# Reading a Nanobody Interface, One Mutation at a Time

Picture the surface first. The binder covers a mostly helical face of its target: a greasy groove edged with glutamines, and beside it a loop crowded with acidic residues. What should a binder place against each part? The target is a DUF2017 family protein from an Actinomycetota bacterium, and the binder is a nanobody. Both the structures and the direction of every binding change here come from computation; no measurement has confirmed them.

Target sequence: MRRRRQSGPIESNDDGTYTLNLGEYEKEVLTSFTDQLKQLITGDADDPRVRRLFPVAYAQDEEANNEYQRFMREELVASRVAAIDQVTGFLSGHDPITAAELSGLMMTINGLRLVMGTLLDVTDDGAEPEFDDEDDPLAAQWQLYGWLGWFLEWIVDAQASD

Starting nanobody: QVQLVESGGGLVQAGDSLRLSCAASGRTFIPLYLGWFRQAPGKERERVASINLFRGRTDYADSVKGRFTISRDNAKRTLYLQMNTLKPEDTAVYYCAALLPLLGVYWGQGTQVTVSS

Computed backbone of the complex, before any changes:
Amino acid sequence: MRRRRQSGPIESNDDGTYTLNLGEYEKEVLTSFTDQLKQLITGDADDPRVRRLFPVAYAQDEEANNEYQRFMREELVASRVAAIDQVTGFLSGHDPITAAELSGLMMTINGLRLVMGTLLDVTDDGAEPEFDDEDDPLAAQWQLYGWLGWFLEWIVDAQASD
Amino acid sequence: QVQLVESGGGLVQAGDSLRLSCAASGRTFIPLYLGWFRQAPGKERERVASINLFRGRTDYADSVKGRFTISRDNAKRTLYLQMNTLKPEDTAVYYCAALLPLLGVYWGQGTQVTVSS
């Protein structure tokens, strides 16, 4: 069975580009989420929501970790901001995107998941809570978290088929 | 920052209709979840109606189904609650809420709806 008959959010093209199969509202939502991510990573360095984006390098030595963060953080932030700006750019259009742009999208989706994982307190052994009420705001955040994971799998699959 | 401002409340008679509005200001306002909640004196805040924008689901509390309609206008960045066939039991302060997935839940200050018999 060919994958093209069950279209996903990313399709590989024969010329090495990729087509985003997202509706206009989905593009608007992703643009808003990537803008929120940009605000967080360029804001307060001690914001607990971004802790998973800047992993501890020296867990047993706070002074050594602080020095690592001081030297490396600017470069990591710049890399993520560049990817976000790229994504915001191509989400506003309908043109196929390049492999480099797809990699930037992957980085951005991963960043969104890391922030949401902190907010939702996701652990290695943690399972999604059961919700009696599907309209609970927390349930909506878990649904988005799962969708971003699904989207990320499609991106990785598209990259492997190249 | 995102700010939410409700309007359209007031004093009405049982059987009347009202339309509540919730205007958003600030940066591009594209929430994951929008909702109307209400709180009567001495009671807990309860959900009235909601939109899960990510999945496109709309839901209502049983007490308002068939009478209330939630809707929104993206261009105006406004959430609405059309309240028909109002009952004295609908008397409450009505709040709108928006969930921005990375920034949290924002609440309006509320608008009073009073339905007299």

Residues are numbered sequentially along each chain shown. In the starting model, the binder's Leu102, in CDR3, sits in the groove among the target's Leu37, Leu40, Leu112, Val115 and Met116. The binder's Arg47 and Arg57 form salt bridges with the target's Asp133 and Glu134. This design is our first baseline, and each step is judged against the baseline of the moment.

1. Problem: Rate R27K + I30L + S50R, two mutations in CDR1 and one in CDR2: helps, hurts, or neutral?
Solution: Hurts, according to the prediction, so the baseline stays. In the baseline, Arg27 touches the target's Gln39, Ile30 lies against Glu28 and Ser32, and Ser50 only just reaches Asp135. The model cannot place the three new side chains reliably, so the contacts do not tell us why, or which mutation is to blame.

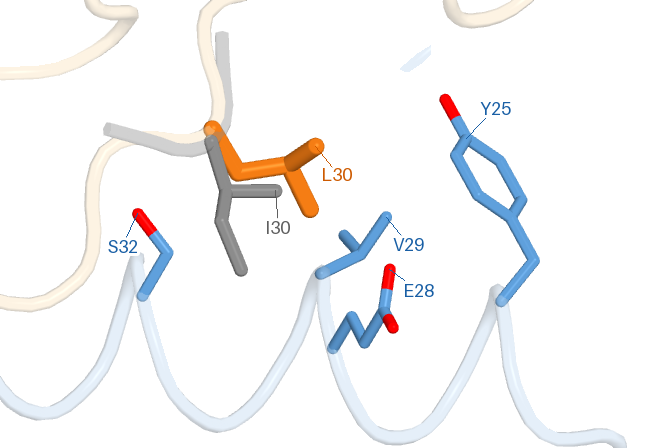
I30L in close-up, old side chain gray and new one orange, with the target's Tyr25, Glu28, Val29 and Ser32 in blue. The close-ups each come from a single predicted structure, whose polar contacts are dashed; the text follows the consensus of the predictions, so the two can differ.

2. Problem: How would L32F + G56R, a larger ring in CDR1 and a new positive charge in CDR2, change the binder's engagement with the target?
Solution: The prediction is much stronger engagement, and the pair becomes the baseline. Phe32 keeps Leu32's contacts with the target's Ala140 and Leu144 but gives up Gln141. Arg56 comes only marginally near Glu26, where Gly56 had no steady contact. Nearby, Arg57 now packs against Asp135, and Asp59 is no longer close to the like-charged Asp133. An added positive charge plausibly suits this acidic surface, but the two mutations cannot be separated.

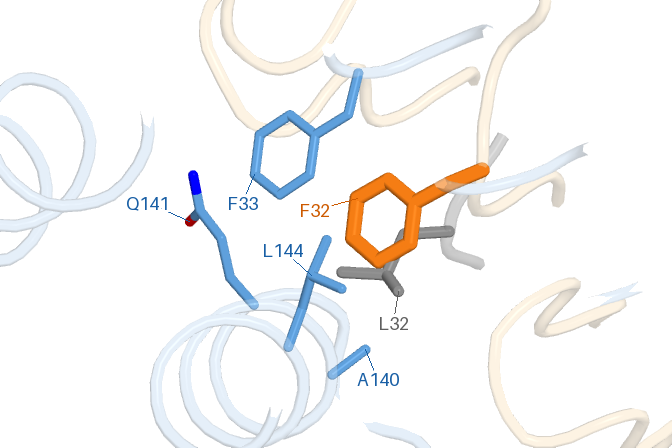
L32F in close-up, with the target's Phe33, Ala140, Gln141 and Leu144.

3. Problem: Is the F54M + R55I + L102N variant, with two changes in CDR2 and one in CDR3, a stronger binder than the baseline?
Solution: No, it is predicted to be weaker, and the baseline stands. Leu102 had packed against the target's Phe33, Gln36, Leu37, Leu112, Val115 and Met116; Asn102 scarcely meets Gln36. Ile55 loses Arg55's salt bridge with Glu134, though it gains contact with Trp147. Met54 holds on to Leu144 and Trp147 and adds Glu26 and Val29. The whole pose shifts too. A polar side chain is probably a poor match for the greasy groove, but three mutations share this result.

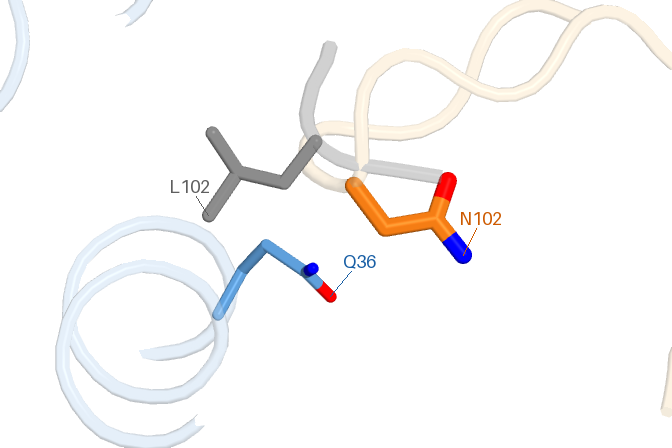
L102N in close-up, the old binder laid onto the new pose, with the target's Gln36.

4. Problem: Should R55Y + L99T + L102W, one mutation in CDR2 and two in CDR3, go into the affinity-maturation round?
Solution: No; it is predicted to undermine binding badly, and the baseline is kept. What was at stake is clear: Arg55's salt bridge with the target's Glu134, Leu99's contact with Gln141, and Leu102's place in the groove. None of the replacements settles into a dependable position in the model, so the contacts cannot apportion the loss.

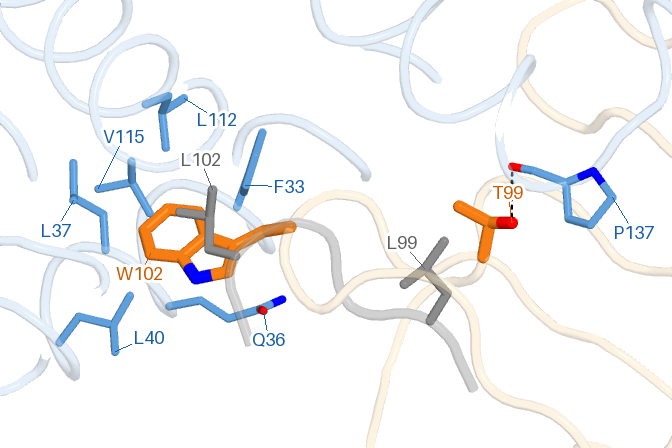
L99T and L102W in close-up, with the target's Phe33, Gln36, Leu37, Leu40, Leu112, Val115 and Pro137.

5. Problem: Does R57Y, a single mutation in CDR2 that trades a charge for an aromatic ring, sacrifice binding strength?
Solution: Yes, a great deal of it, by prediction, and the baseline remains. Arg57 packs against the target's Asp135 and forms a salt bridge with it. Tyr57 has no reliable modelled position, but it carries no positive charge to offer the acidic loop, which is a likely reason for the loss. Here the mutation stands alone, so the result belongs to position 57.

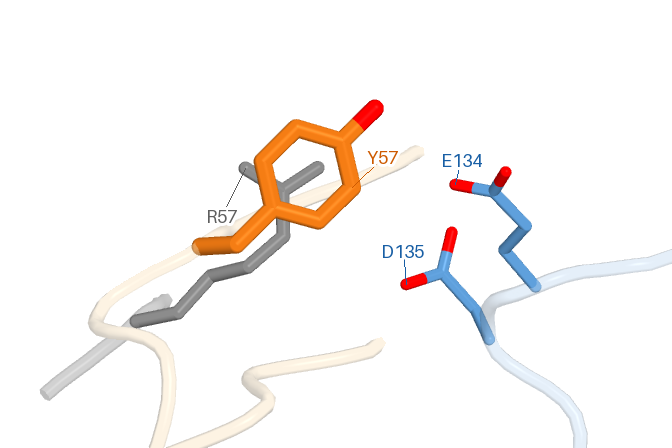
R57Y in close-up, with the target's Glu134 and Asp135.

6. Problem: Rate L53V + R57D, a slightly smaller side chain and a reversed charge, both in CDR2: helps, hurts, or neutral?
Solution: Hurts, and severely, in the prediction; the baseline does not move. Leu53 had packed against the target's Tyr25, and Arg57 had paired with Asp135. Neither new side chain is placed with confidence. An aspartate facing an acidic loop should be repelled, which may explain much of the damage, but this pair alone cannot tell us what Val53 does.

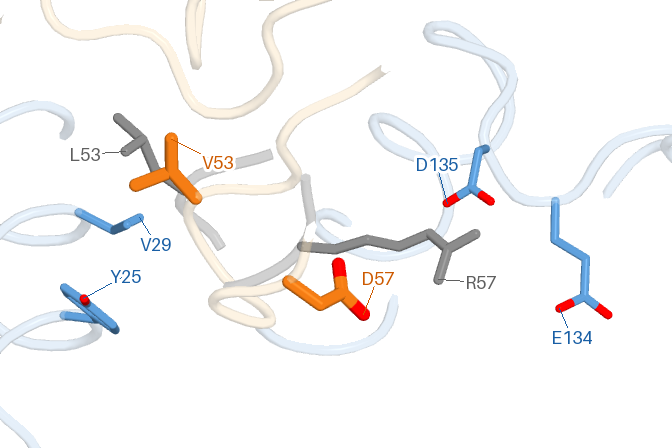
L53V and R57D in close-up, with the target's Tyr25, Val29, Glu134 and Asp135.

7. Problem: How would P101I, a lone mutation in CDR3, change the binder's engagement with the target?
Solution: It is predicted to weaken engagement greatly, so the baseline holds. Curiously, Ile101 still packs against the target's Phe33 and Leu144, and adds Met116. Its backbone hydrogen bond, however, moves from Gln141 to Gln36, and elsewhere the binder's Arg47 loses its salt bridge with Asp135. Perhaps the bulkier side chain disturbs its surroundings; gaining a contact is not the same as gaining affinity.

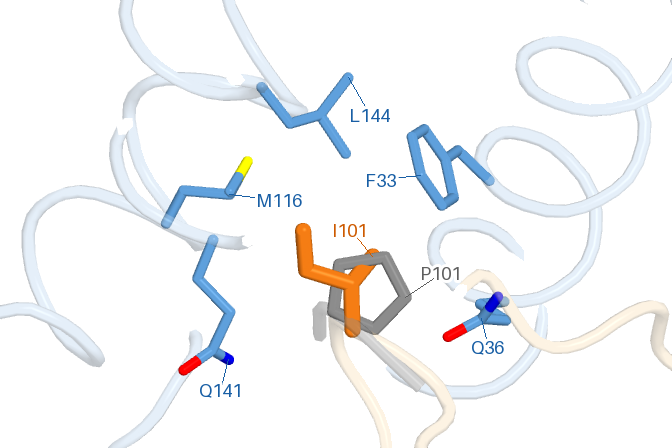
P101I in close-up, with the target's Phe33, Gln36, Met116, Gln141 and Leu144.

8. Problem: Is the Y33K + L102W variant, with a lysine in CDR1 and a large ring system in CDR3, a stronger binder than the baseline?
Solution: No, the prediction is far weaker, and the baseline stays. Tyr33 had made a hydrogen bond to the backbone of the target's Asp135 and packed against Asp135, Pro137 and Ala140, while Leu102 filled the groove. The model finds no settled place for either newcomer. Tryptophan may simply be too large for leucine's site, but the contacts cannot confirm it.

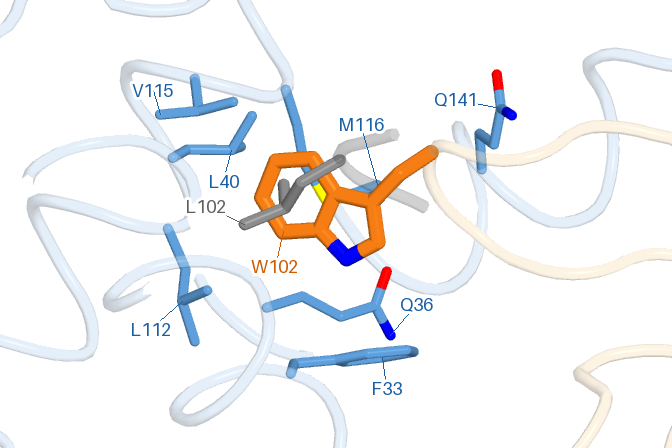
L102W in close-up, with the target's Phe33, Gln36, Leu40, Leu112, Val115, Met116 and Gln141.

9. Problem: Should F29Y + L53V + P101A, one mutation in each CDR, go into the affinity-maturation round?
Solution: Yes; it is predicted to boost binding strongly, and all three mutations enter the baseline. Phe29 had no steady contact, whereas Tyr29 packs against the target's Asp35 and Gln36 and hydrogen-bonds to Gln39. Val53 keeps Leu53's contact with Tyr25. Ala101 keeps Phe33 but gives up Leu144 and the backbone hydrogen bond to Gln141, while Leu100 and Leu103 gain backbone hydrogen bonds to Gln36. Tyrosine's added polar group probably suits the glutamines, though the gain belongs to the trio.

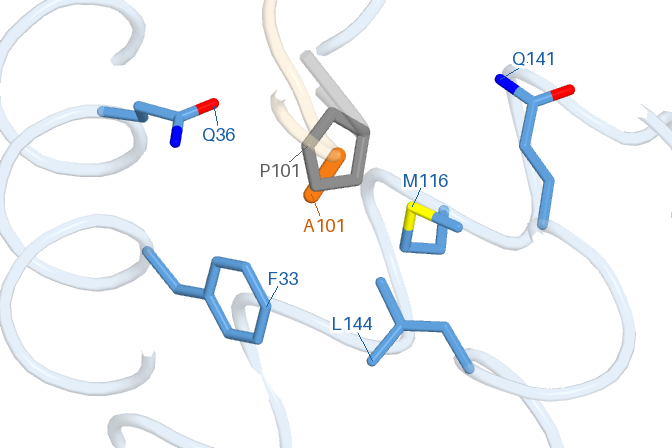
P101A in close-up, with the target's Phe33, Gln36, Met116, Gln141 and Leu144.

10. Problem: Does V105A, a single trim near the end of CDR3, sacrifice binding strength?
Solution: No, predicted strength improves, and Ala105 joins the baseline. Yet neither Val105 nor Ala105 steadily touches the target. Elsewhere, Val53 picks up the target's Glu26 and Leu102 lets go of Met116. These small changes do not explain the gain, and we should leave it unexplained.

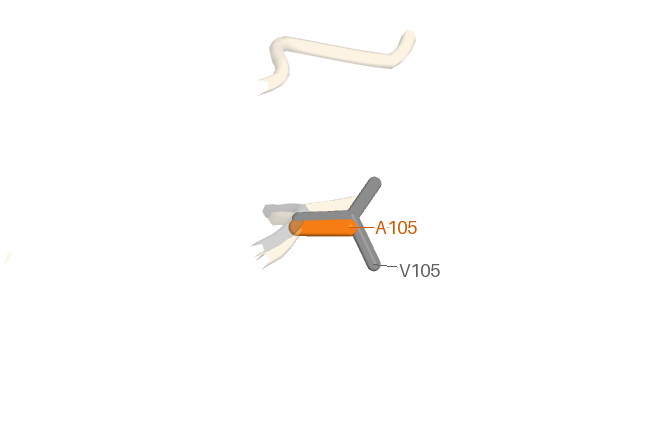
V105A in close-up; no target residue is close enough to be drawn.

11. Problem: Rate I30F + L100D, a ring in CDR1 and an acid in CDR3: helps, hurts, or neutral?
Solution: Hurts, the prediction says, and the baseline is unchanged. Phe30 still packs against the target's Tyr25, Glu28, Val29 and Ser32, but Ile30's backbone hydrogen bond to Ser32 is gone. Asp100 bonds to Gln36 through its side chain, where Leu100 had used its backbone. Meanwhile Tyr29 loses its contacts with Asp35, Gln36 and Gln39, which may be part of the cost.

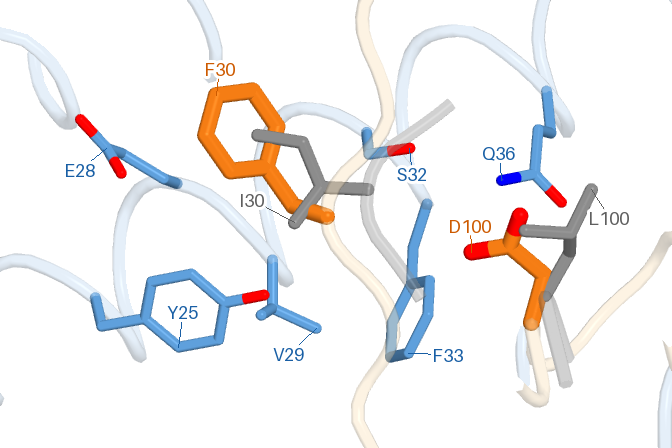
I30F and L100D in close-up, with the target's Tyr25, Glu28, Val29, Ser32, Phe33 and Gln36.

12. Problem: How would V53L, which restores the starting residue in CDR2, change the binder's engagement with the target?
Solution: It is predicted to weaken engagement, so Val53 stays in the baseline. Val53 packs against the target's Tyr25, Glu26 and Val29; Leu53 keeps only Tyr25. Ile30 also loses Tyr25 and Val29, and Phe54 loses Glu26. The smaller side chain seems to fit better here, and this time position 53 is tested by itself.

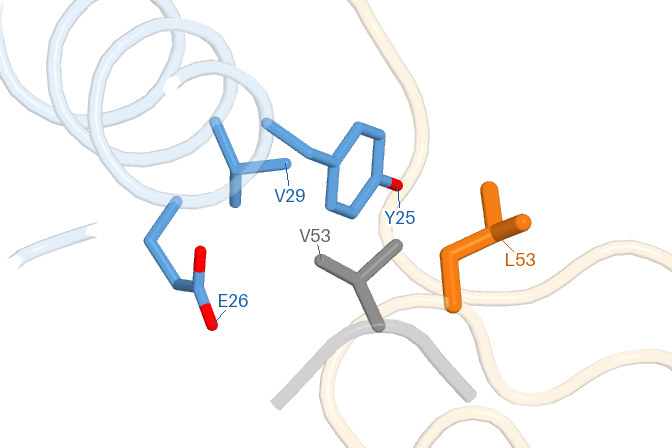
V53L in close-up, with the target's Tyr25, Glu26 and Val29.

13. Problem: Is the Y33E + R57F + L99M variant, with one mutation in each CDR, a stronger binder than the baseline?
Solution: No, it is predicted to be far weaker, and the baseline stands. Glu33 grazes the target's Ala140, losing Tyr33's contact with Pro137 and its hydrogen bond to the backbone of Asp135. Phe57 and Met99 hold no steady contact, so Arg57's salt bridge with Asp135 and Leu99's packing on Pro137 and Gln141 vanish. Losing a positive charge and adding a negative one probably suits an acidic loop badly, though the shares remain unknown.

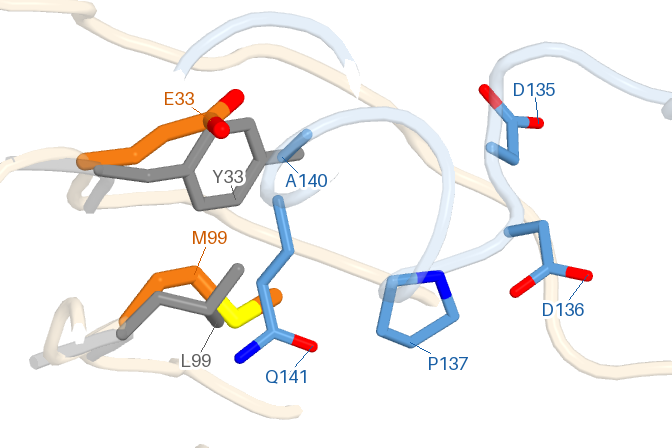
Y33E and L99M in close-up, with the target's Asp135, Asp136, Pro137, Ala140 and Gln141.

14. Problem: Should L102D, a lone mutation in CDR3, go into the affinity-maturation round?
Solution: No; it is predicted to undermine binding heavily, and the baseline is retained. Leu102 packs against the target's Gln36, Leu37, Leu40, Leu112 and Val115, with a backbone hydrogen bond to Gln36. Asp102 keeps only the packing on Gln36. A charged side chain is likely a poor fit for so greasy a groove.

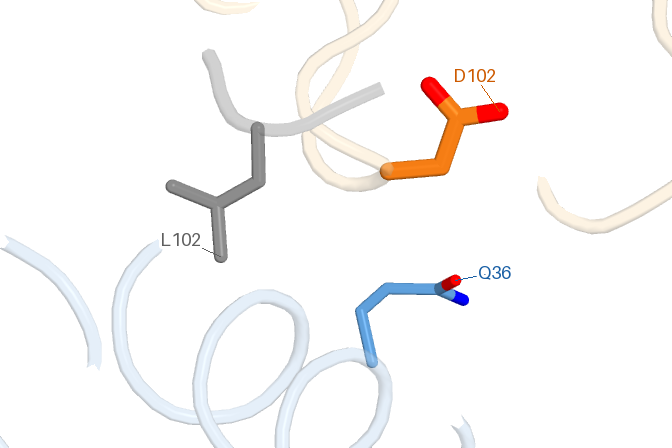
L102D in close-up, the old binder laid onto the new pose, with the target's Gln36.

15. Problem: Does S50A + R55K + R56L, all in CDR2, sacrifice binding strength?
Solution: Yes, strength is sacrificed in the prediction, and the baseline stays. Lys55 keeps the salt bridge with the target's Asp135 but loses Arg55's hydrogen bond to the backbone of Glu134 and its packing on Gln143. Leu56 gives up Arg56's salt bridge with Glu26 and merely skims Met1 and Arg2. Ser50 had little contact to lose. The missing charge at position 56 is a plausible contributor, not a proven one.

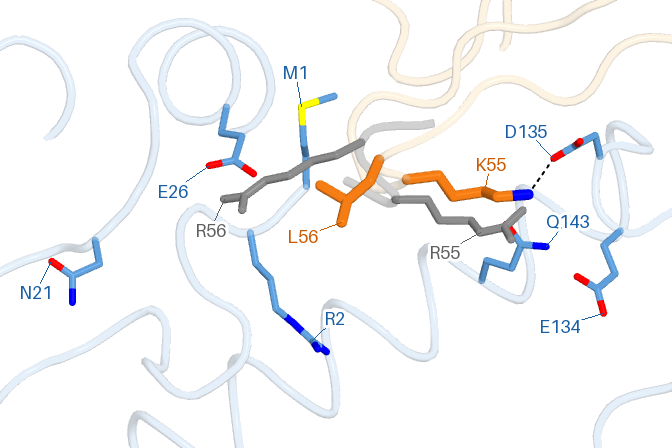
R55K and R56L in close-up, with the target's Met1, Arg2, Asn21, Glu26, Glu134, Asp135 and Gln143.

16. Problem: Rate F32V + D59K + L100S, one mutation in each CDR region: helps, hurts, or neutral?
Solution: Hurts, and by a wide margin, in the prediction; the baseline is kept. Val32 retains the target's Phe33 and Ala140 but loses Gln141 and Leu144, as its smaller size might suggest. Ser100 loses Leu100's backbone hydrogen bond to Gln36. Lys59 does replace an awkward like charge near Asp135 with a salt bridge to Asp133, yet the set still fails, and Lys59's own effect stays hidden.

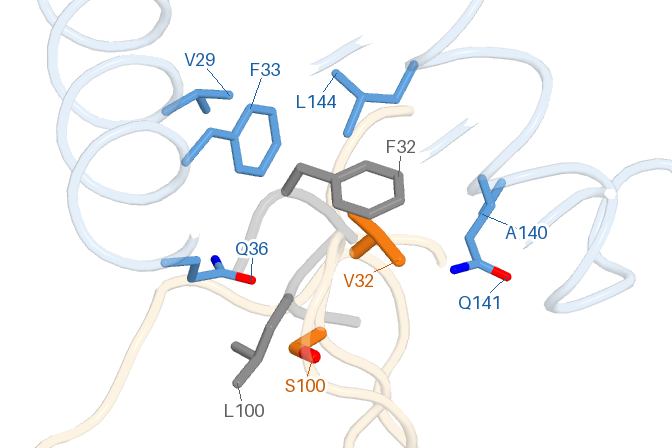
F32V and L100S in close-up, with the target's Val29, Phe33, Gln36, Ala140, Gln141 and Leu144.

The best design overall is the baseline set at step 10. It differs from the start by F29Y + L32F + L53V + G56R + P101A + V105A, and its binding is predicted to be far stronger than the starting design's.

Final nanobody: QVQLVESGGGLVQAGDSLRLSCAASGRTYIPFYLGWFRQAPGKERERVASINVFRRRTDYADSVKGRFTISRDNAKRTLYLQMNTLKPEDTAVYYCAALLALLGAYWGQGTQVTVSS

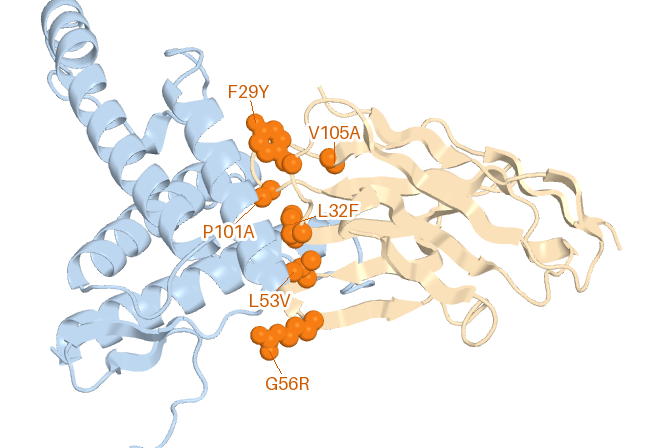
The whole final complex, target pale blue and binder pale orange, with the side chains that differ from the start as orange spheres.

So what does this target want from a binder? The predictions favor a greasy, mid-sized side chain at position 102, facing the groove: leucine holds its place, aspartate alone fails badly, and asparagine and tryptophan fail in company. They favor arginine at position 57, opposite the acidic loop; tyrosine alone is costly there, and aspartate and phenylalanine appear only in losing combinations.

At position 53, valine beats leucine in a direct test. Position 101 seems to want something compact: isoleucine alone does badly, while alanine arrives with a winning group. Phe32, Arg56 and Tyr29 also arrive in winning groups, so their individual worth is likely but unproven. Ile30, Tyr33, Arg55, Leu99 and Leu100 look worth keeping, though their replacements were only ever tested alongside others. Ala105 helps for reasons the contacts do not show.

What should a designer avoid? Polar or charged groups in the groove, oversized side chains at positions 101 and probably 102, and the loss of positive charge facing the acidic loop.